# Editing a nanobody against holo-[acyl-carrier-protein] synthase

The target is holo-[acyl-carrier-protein] synthase from Chloroflexota: MKIASGVDLVEIERFESALSRHGNRLLERVFTTAELEEAGNHPASLAARFAAKEAVAKALGTGIGPVSWREIEIRRGSARQPLLSLHGAAAQLSADLGLVHWSISLSHSQETAVAVAFAVGD

The starting nanobody, numbered sequentially along the chain rather than by an antibody scheme: QVQLVESGGGLVQAGGTLKLSCAASGSLFSMNIMAWYRQAPGKQRELVASIGESGYTEYADSVKGRFTISKDNAENTLYLRMNSLKPEDTAVYYCKAMNWNSLRFYDYWGQGTQVTVSS

Backbone model:
Amino acid sequence: MKIASGVDLVEIERFESALSRHGNRLLERVFTTAELEEAGNHPASLAARFAAKEAVAKALGTGIGPVSWREIEIRRGSARQPLLSLHGAAAQLSADLGLVHWSISLSHSQETAVAVAFAVGD
Amino acid sequence: QVQLVESGGGLVQAGGTLKLSCAASGSLFSMNIMAWYRQAPGKQRELVASIGESGYTEYADSVKGRFTISKDNAENTLYLRMNSLKPEDTAVYYCKAMNWNSLRFYDYWGQGTQVTVSS
């Protein structure tokens, strides 16, 4: 049995400052169109998804670089639960590592967004 | 303030081709993320294709290789070229513009254009 985990914290004000400075181009680099639509006018929701992508990249053992931001997609299920979809190099790396089942959780306060990611292989 | 008007829909036989257009008013066209969505009867609206400010494109798996999104900044027009149409592509197609300005999300929808693909 293989187990991997990652956690990331994002300071929401710093994230908002980066968005103000870089605008839509940063959002396009980090998020899929579906993610942006689901987050809407909620910067904390975007920050939490940013943390989730970092957490997943840590669980994969690489961080962002070998896998890209958009390859780690955080969607919202019908009950508003977070759903992870891996694409491209991220999906291939997960398969190569034998990481089959993923679980993610996101939360935020007024100041901080946090995400944890767990993966297990049979 | 941004007004989106779709055109180019209609009835087409399976295997056929259609080109949808979305005329966008205002000077913000090139600064928005532009997208096509569709909604079949009884189903949720789904993303078909998007094109970002940088020109980066995305496609739904169901249309990849058959549909092409493009934009003409000089004409403020978004396009969707649809090849090899199938009956399951039958839906109302909507143009959408999205922008985050100073961390404020703005979105704008067109009224939609019907695409019907007969077998």

Every structure here is computed, and every effect on binding is a prediction from the modelled interface, not a measurement.

Step 1. We begin with L28I, in the binder's CDR1, and predicted binding is essentially unchanged. Neither side chain makes steady contact with the target, which probably explains why exchanging one hydrophobic shape for another matters little. We keep the starting design.

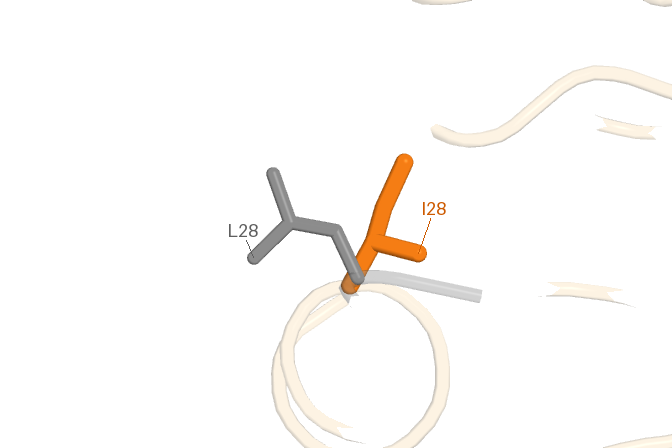
L28I, with no target residue near enough to draw; close-ups show old side chains in gray, new ones in orange and target residues in blue. Only one of the repeated predictions is pictured each time, with dashes for its possible hydrogen bonds; the description keeps to bonds found in a majority of the models.

Step 2. Y56R, in CDR2, is predicted to diminish binding sharply. The tyrosine lies against the target's R70, and with arginine the nanobody has no reliable placement. Trading a ring for a positive charge beside another positive charge may be more than this starting interface can absorb. We drop the edit.

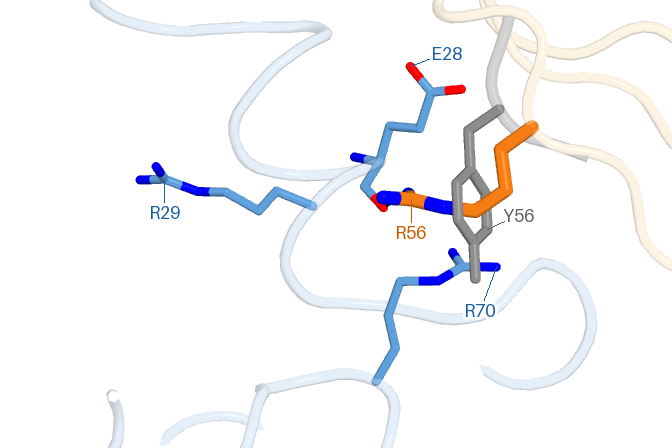
Y56R beside the target's E28, R29 and R70.

Step 3. With E53Y/S102N, predicted binding is weaker. The binder's E53 hydrogen bonds to the target's E28 through its backbone, while S102, in CDR3, only grazes the target's S20. The variant's position is too uncertain to show which edit hurts, and we keep neither.

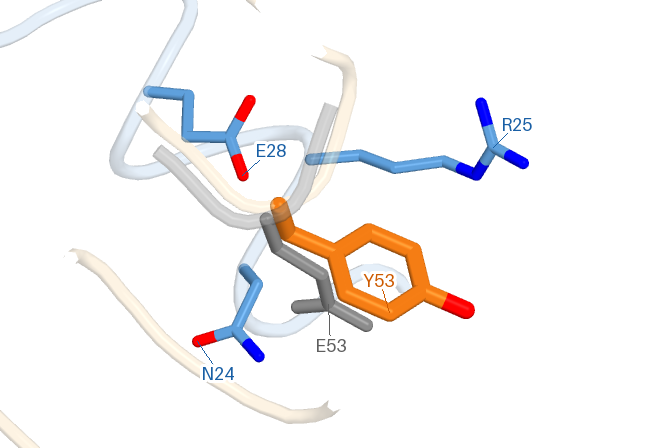
E53Y with the target's N24, R25 and E28.

Step 4. Next is F29S/G52F, and predicted binding is much stronger. Position 29 has no steady target contact before or after. In CDR2, G52 hardly reaches the target's helical E28, whereas F52 packs against it. The binder's N32 also settles against the target's N24, although two backbone hydrogen bonds and the salt bridge from binder E58 to target R70 disappear. The ring plausibly fills empty space along the glutamate's nonpolar stem, but this pair cannot separate the two edits. Both enter the best design so far.

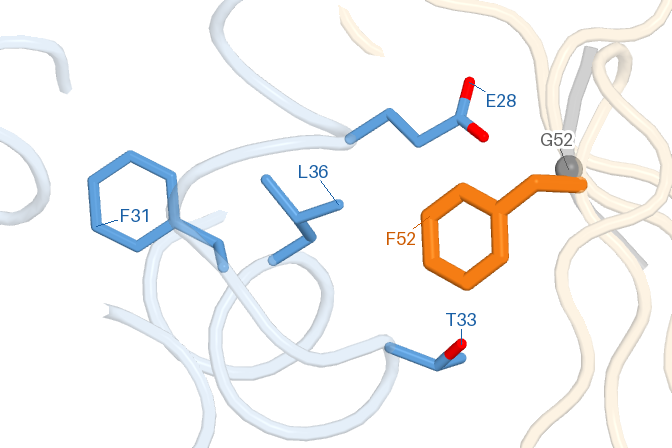
G52F among the target's E28, F31, T33 and L36.

Step 5. F52L/W100R is predicted to diminish binding greatly. It removes two aromatic contacts, F52 on the target's E28 and CDR3's W100 on the target's L27 and L36, and no convincing complex emerges. Arginine seems a poor partner for two leucines, though the smaller residue at 52 could matter too. Both rings stay.

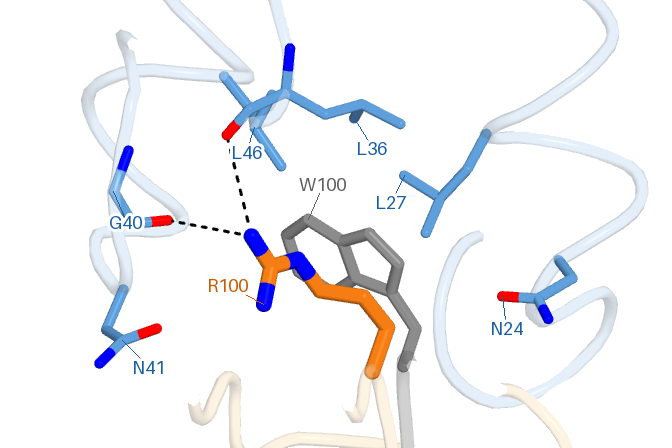
W100R near the target's L27, L36, G40 and N41.

Step 6. For K96Y/R104Q, both in CDR3, predicted binding is far weaker. K96 forms a salt bridge with the target's E37, while R104 just brushes the target's N41. The variant cannot be placed with confidence. Losing the charge pair is the likelier cause, since tyrosine is neutral, and we discard both edits.

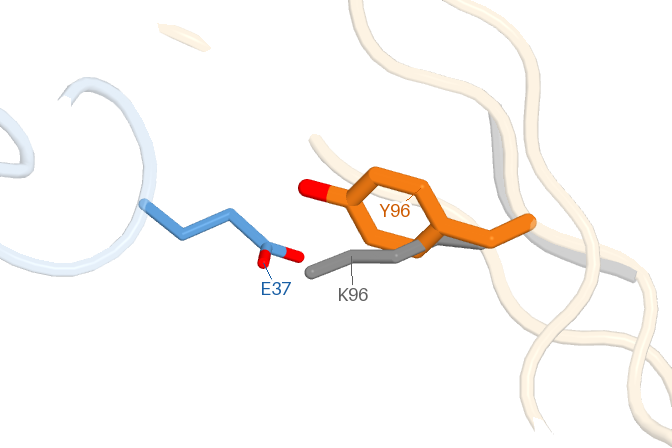
K96Y by the target's E37, with the variant laid onto the earlier design's pose.

Step 7. F52G/Y56G leaves predicted binding much weaker, with no dependable docking position. The binder's F52 rests on the target's E28, and Y56 both packs against and hydrogen bonds to the target's R70. Two glycines remove those side chains and may loosen CDR2 as well. We set them aside.

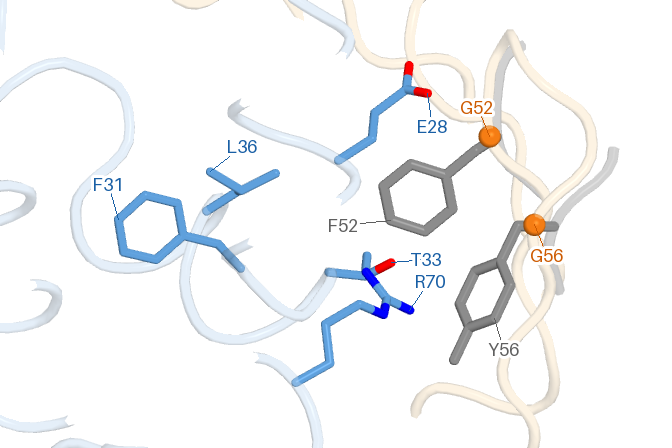
F52G/Y56G with the target's E28, F31, T33, L36 and R70.

Step 8. S54N/E58D, both in CDR2, is predicted to diminish binding. S54 hydrogen bonds to the target's E28, whereas N54 only packs there. The shorter D58 keeps the hydrogen bonds to the target's T33 and gains a salt bridge with R70, but stops packing on T32. Meanwhile, the binder's Y56 loses its hydrogen bond to R70, and its E53 sits close to the like-charged E28. These costs apparently outweigh the new salt bridge, so we keep serine and glutamate.

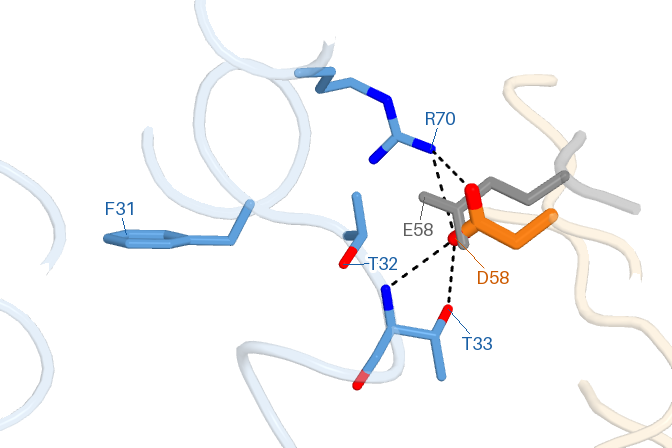
E58D next to the target's F31, T32, T33 and R70.

Step 9. Now take K96P/F105Y: predicted binding is far weaker, and the complex is poorly defined. Proline cannot replace the salt bridge to the target's E37 and may distort the base of CDR3. Tyrosine adds a hydroxyl to F105, which lies on the target's loop residue G40 and bonds through its backbone to N41. Either could be responsible, and neither is kept.

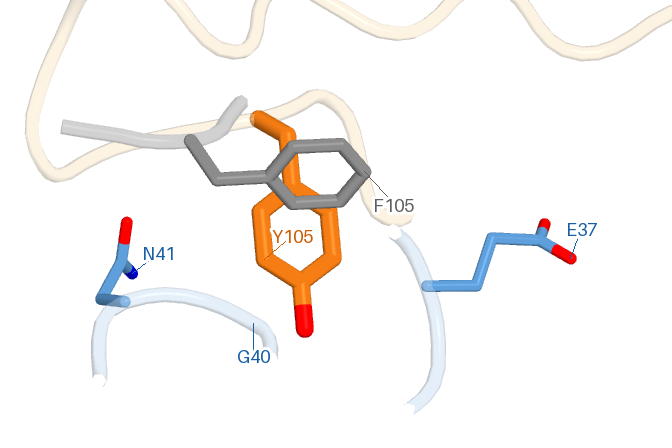
F105Y near the target's E37, G40 and N41, with the variant laid onto the earlier design's pose.

Step 10. F52N/K96R is predicted to diminish binding severely, leaving no trustworthy arrangement to inspect. Arginine preserves the positive charge facing the target's E37, though with a bulkier tip. Asparagine replaces the ring on the target's E28 with a small polar group. Charge at 96 is evidently not enough to carry this pair, which we reject.

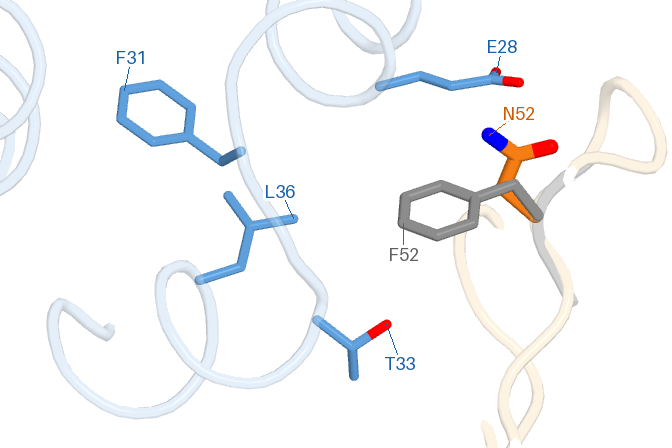
F52N with the target's E28, F31, T33 and L36, the variant laid onto the earlier design's pose.

Step 11. With K96Y/L103I, predicted binding is again much weaker and the placement unresolved. The lysine that pairs with the target's E37 is gone, and isoleucine changes the branching of a CDR3 side chain resting on the target's L19. Both K96Y variants fare badly, which casts suspicion on that edit without clearing L103I. We keep neither.

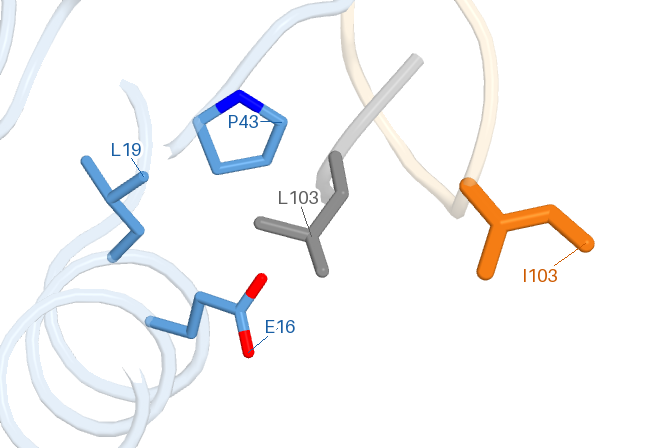
L103I by the target's E16, L19 and P43, with the variant laid onto the earlier design's pose.

Step 12. N32S, in CDR1, is predicted to boost binding. The asparagine merely packs against the target's helical N24, while serine hydrogen bonds to it. The binder's E53 now packs on N24 too, and its F105 on the target's N41. The shorter side chain seems to put a hydroxyl at a useful distance while leaving room for neighbours. N32S joins the best design so far.

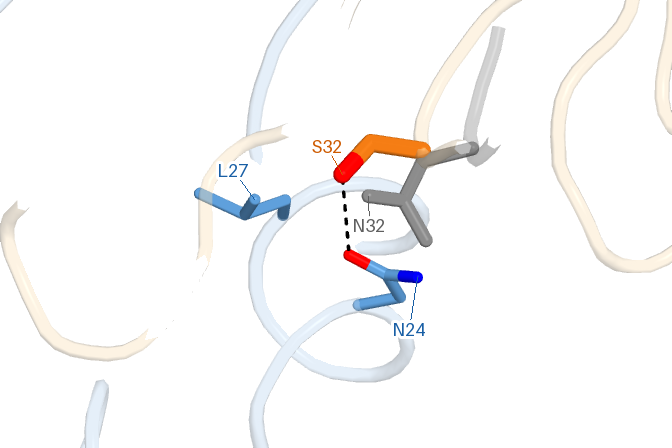
N32S facing the target's N24 and L27.

Step 13. S50R/L103I makes predicted binding far weaker, with no clear bound position. In CDR2, S50 packs and hydrogen bonds against the target's T33, a close fit that arginine probably crowds. L103, here touching the target's E16 and L19, may also need its original shape. We restore both.

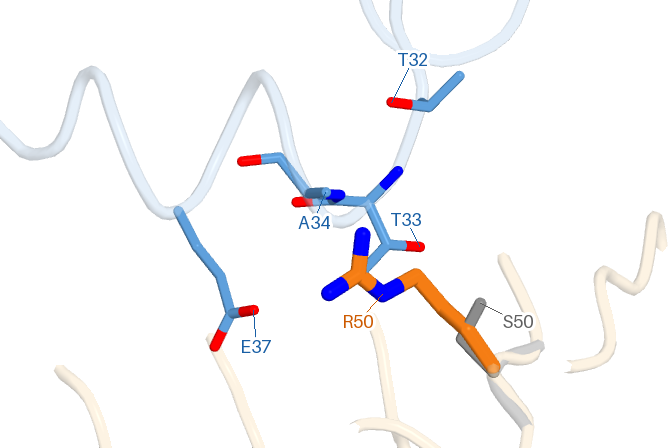
S50R with the target's T32, T33, A34 and E37, the variant laid onto the earlier design's pose.

Step 14. For M98R/S102N, both in CDR3, predicted binding is stronger. M98 packs on the target's E37, while R98 hydrogen bonds to the backbone of the target's L36. Position 102 makes no steady contact either way. The binder's S30 gains a backbone hydrogen bond to the target's N24, its W100 reaches the target's L19, and its F105 trades packing on G40 and N41 for L27. Arginine, a long hydrogen bond donor beside an acidic residue, looks the likelier contributor, but it is not tested alone. We carry both edits forward.

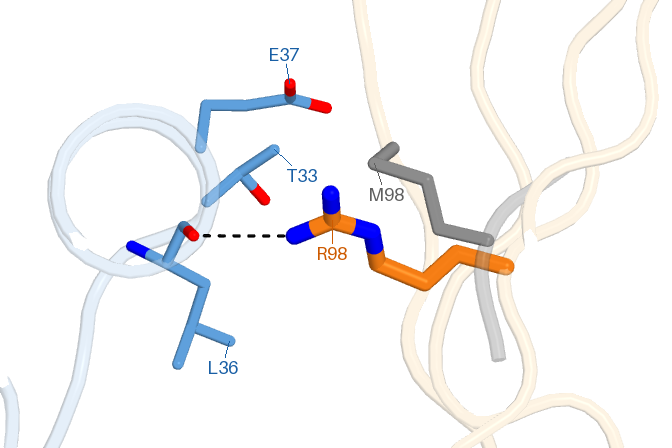
M98R near the target's T33, L36 and E37.

Step 15. F52G/E53Y is predicted to diminish binding substantially. Glycine only skims the target's E28 and T33. Y53 packs on the target's N24 and E28 but lacks glutamate's hydrogen bond to N24. The nanobody shifts, its S30 and S32 lose their bonds to N24, and its I33 leaves T33. A ring at 53 apparently cannot stand in for one at 52, and we drop the pair.

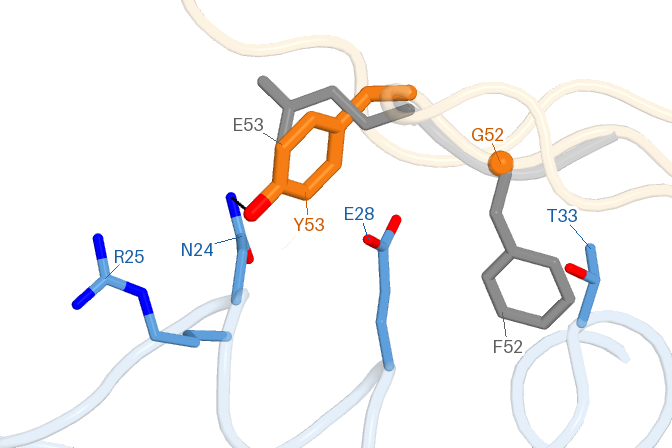
F52G/E53Y with the target's N24, R25, E28 and T33, the old binder laid onto the new pose.

Step 16. Y56R/N101K leaves predicted binding about level. Position 101 has no steady target contact with either residue. R56 gives up tyrosine's hydrogen bond to the target's R70 and brings like charges together, but it still packs there and bonds to the backbone of the target's E28 and F31. Those bonds may offset the repulsion. The contrast with step 2 suggests that tolerance for this arginine depends on the rest of the binder. The best design so far stands.

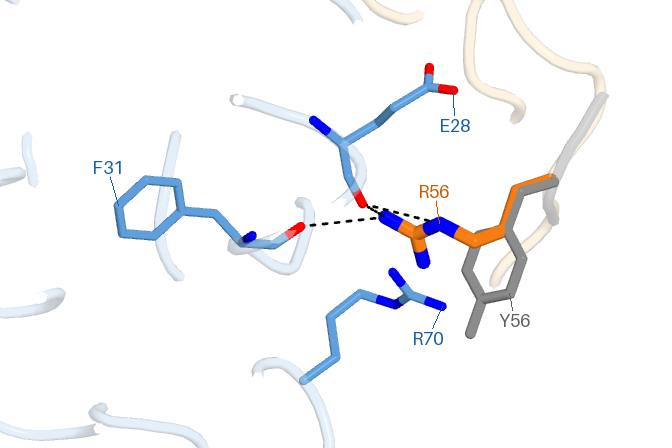
Y56R among the target's E28, F31 and R70.

Step 17. With E53L/F105Q, predicted binding is weaker. Leucine still packs on the target's N24 but cannot make glutamate's hydrogen bond, and the binder's S30 loses its bond there too. Q105 keeps the backbone bond to the target's N41 while giving up the ring's packing on L27 and L36. Each edit plausibly mismatches its surroundings, one nonpolar against an amide and the other polar against leucines. Neither is kept.

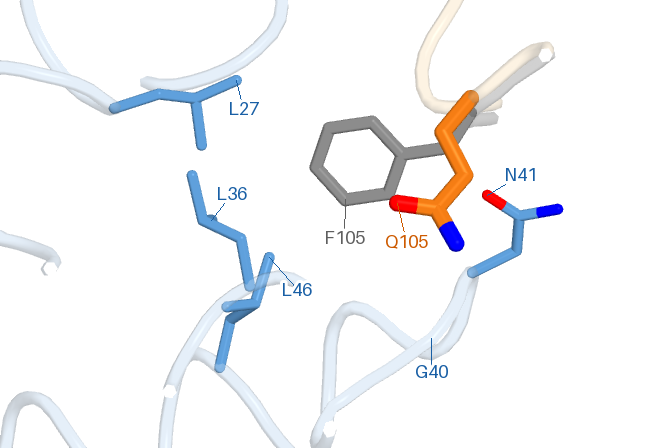
F105Q with the target's L27, L36, G40, N41 and L46.

Step 18. F52G on its own is predicted to diminish binding sharply. Packing on the target's E28 dwindles to a glancing touch, and new packing of the binder's E58 on the target's T33 does not compensate. This isolates the value of the phenylalanine and supports G52F as a main source of the gain in step 4. F52 stays.

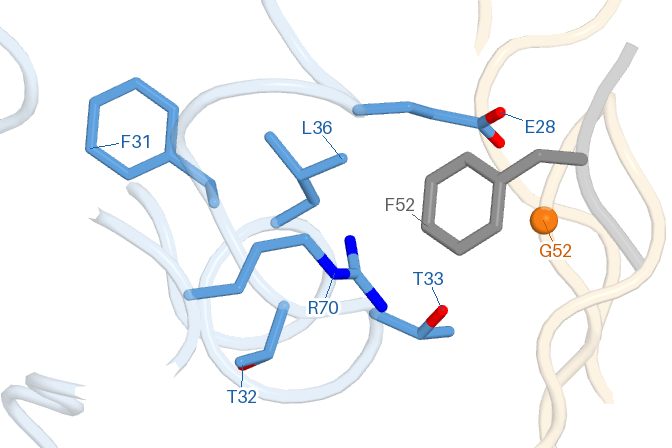
F52G with the target's E28, F31, T32, T33, L36 and R70.

The best design overall comes from step 14 and carries F29S/N32S/G52F/M98R/S102N. Its modelled interface is confident, and its predicted binding is much stronger than at the start: QVQLVESGGGLVQAGGTLKLSCAASGSLSSMSIMAWYRQAPGKQRELVASIFESGYTEYADSVKGRFTISKDNAENTLYLRMNSLKPEDTAVYYCKARNWNNLRFYDYWGQGTQVTVSS

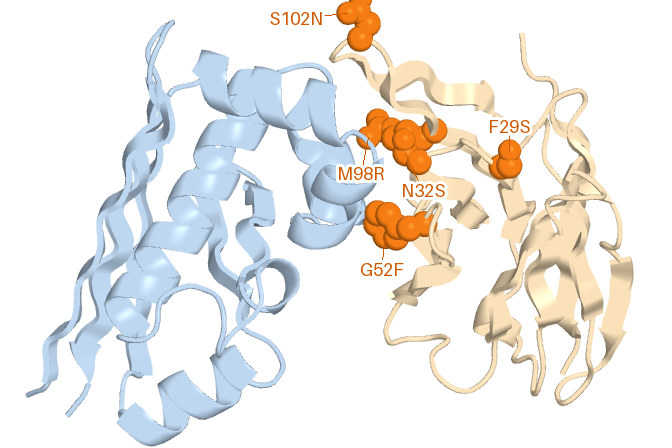
The whole final complex, with the target pale blue, the binder pale orange and side chains that differ from the start as orange spheres.

So what does this target want? The predictions most clearly favor two binder residues, each tested by a single edit: phenylalanine at 52, covering the target's E28, and a small serine at 32, hydrogen bonding to the target's N24.

The other preferences rest largely on paired edits and are less certain. In CDR2, the predictions favor S50 and E58 bonding to the target's T33, E53 to its N24 and S54 to its E28. Y56 suits the target's R70, with arginine tolerated only in the later design. In CDR3, they favor K96 paired with the target's E37, assisted by a hydrogen bond from the framework's Y37, and R98 reaching the backbone of the target's L36. The binder's W100, L103 and F105 supply hydrophobic cover for the target's L19, L27 and L36.

The predictions argue against shrinking position 52, crowding position 50, removing the charge at 96, or putting polar side chains in place of the rings at 100 and 105. They also caution against judging an edit by one attractive contact, since a new salt bridge can come with a weaker predicted interface.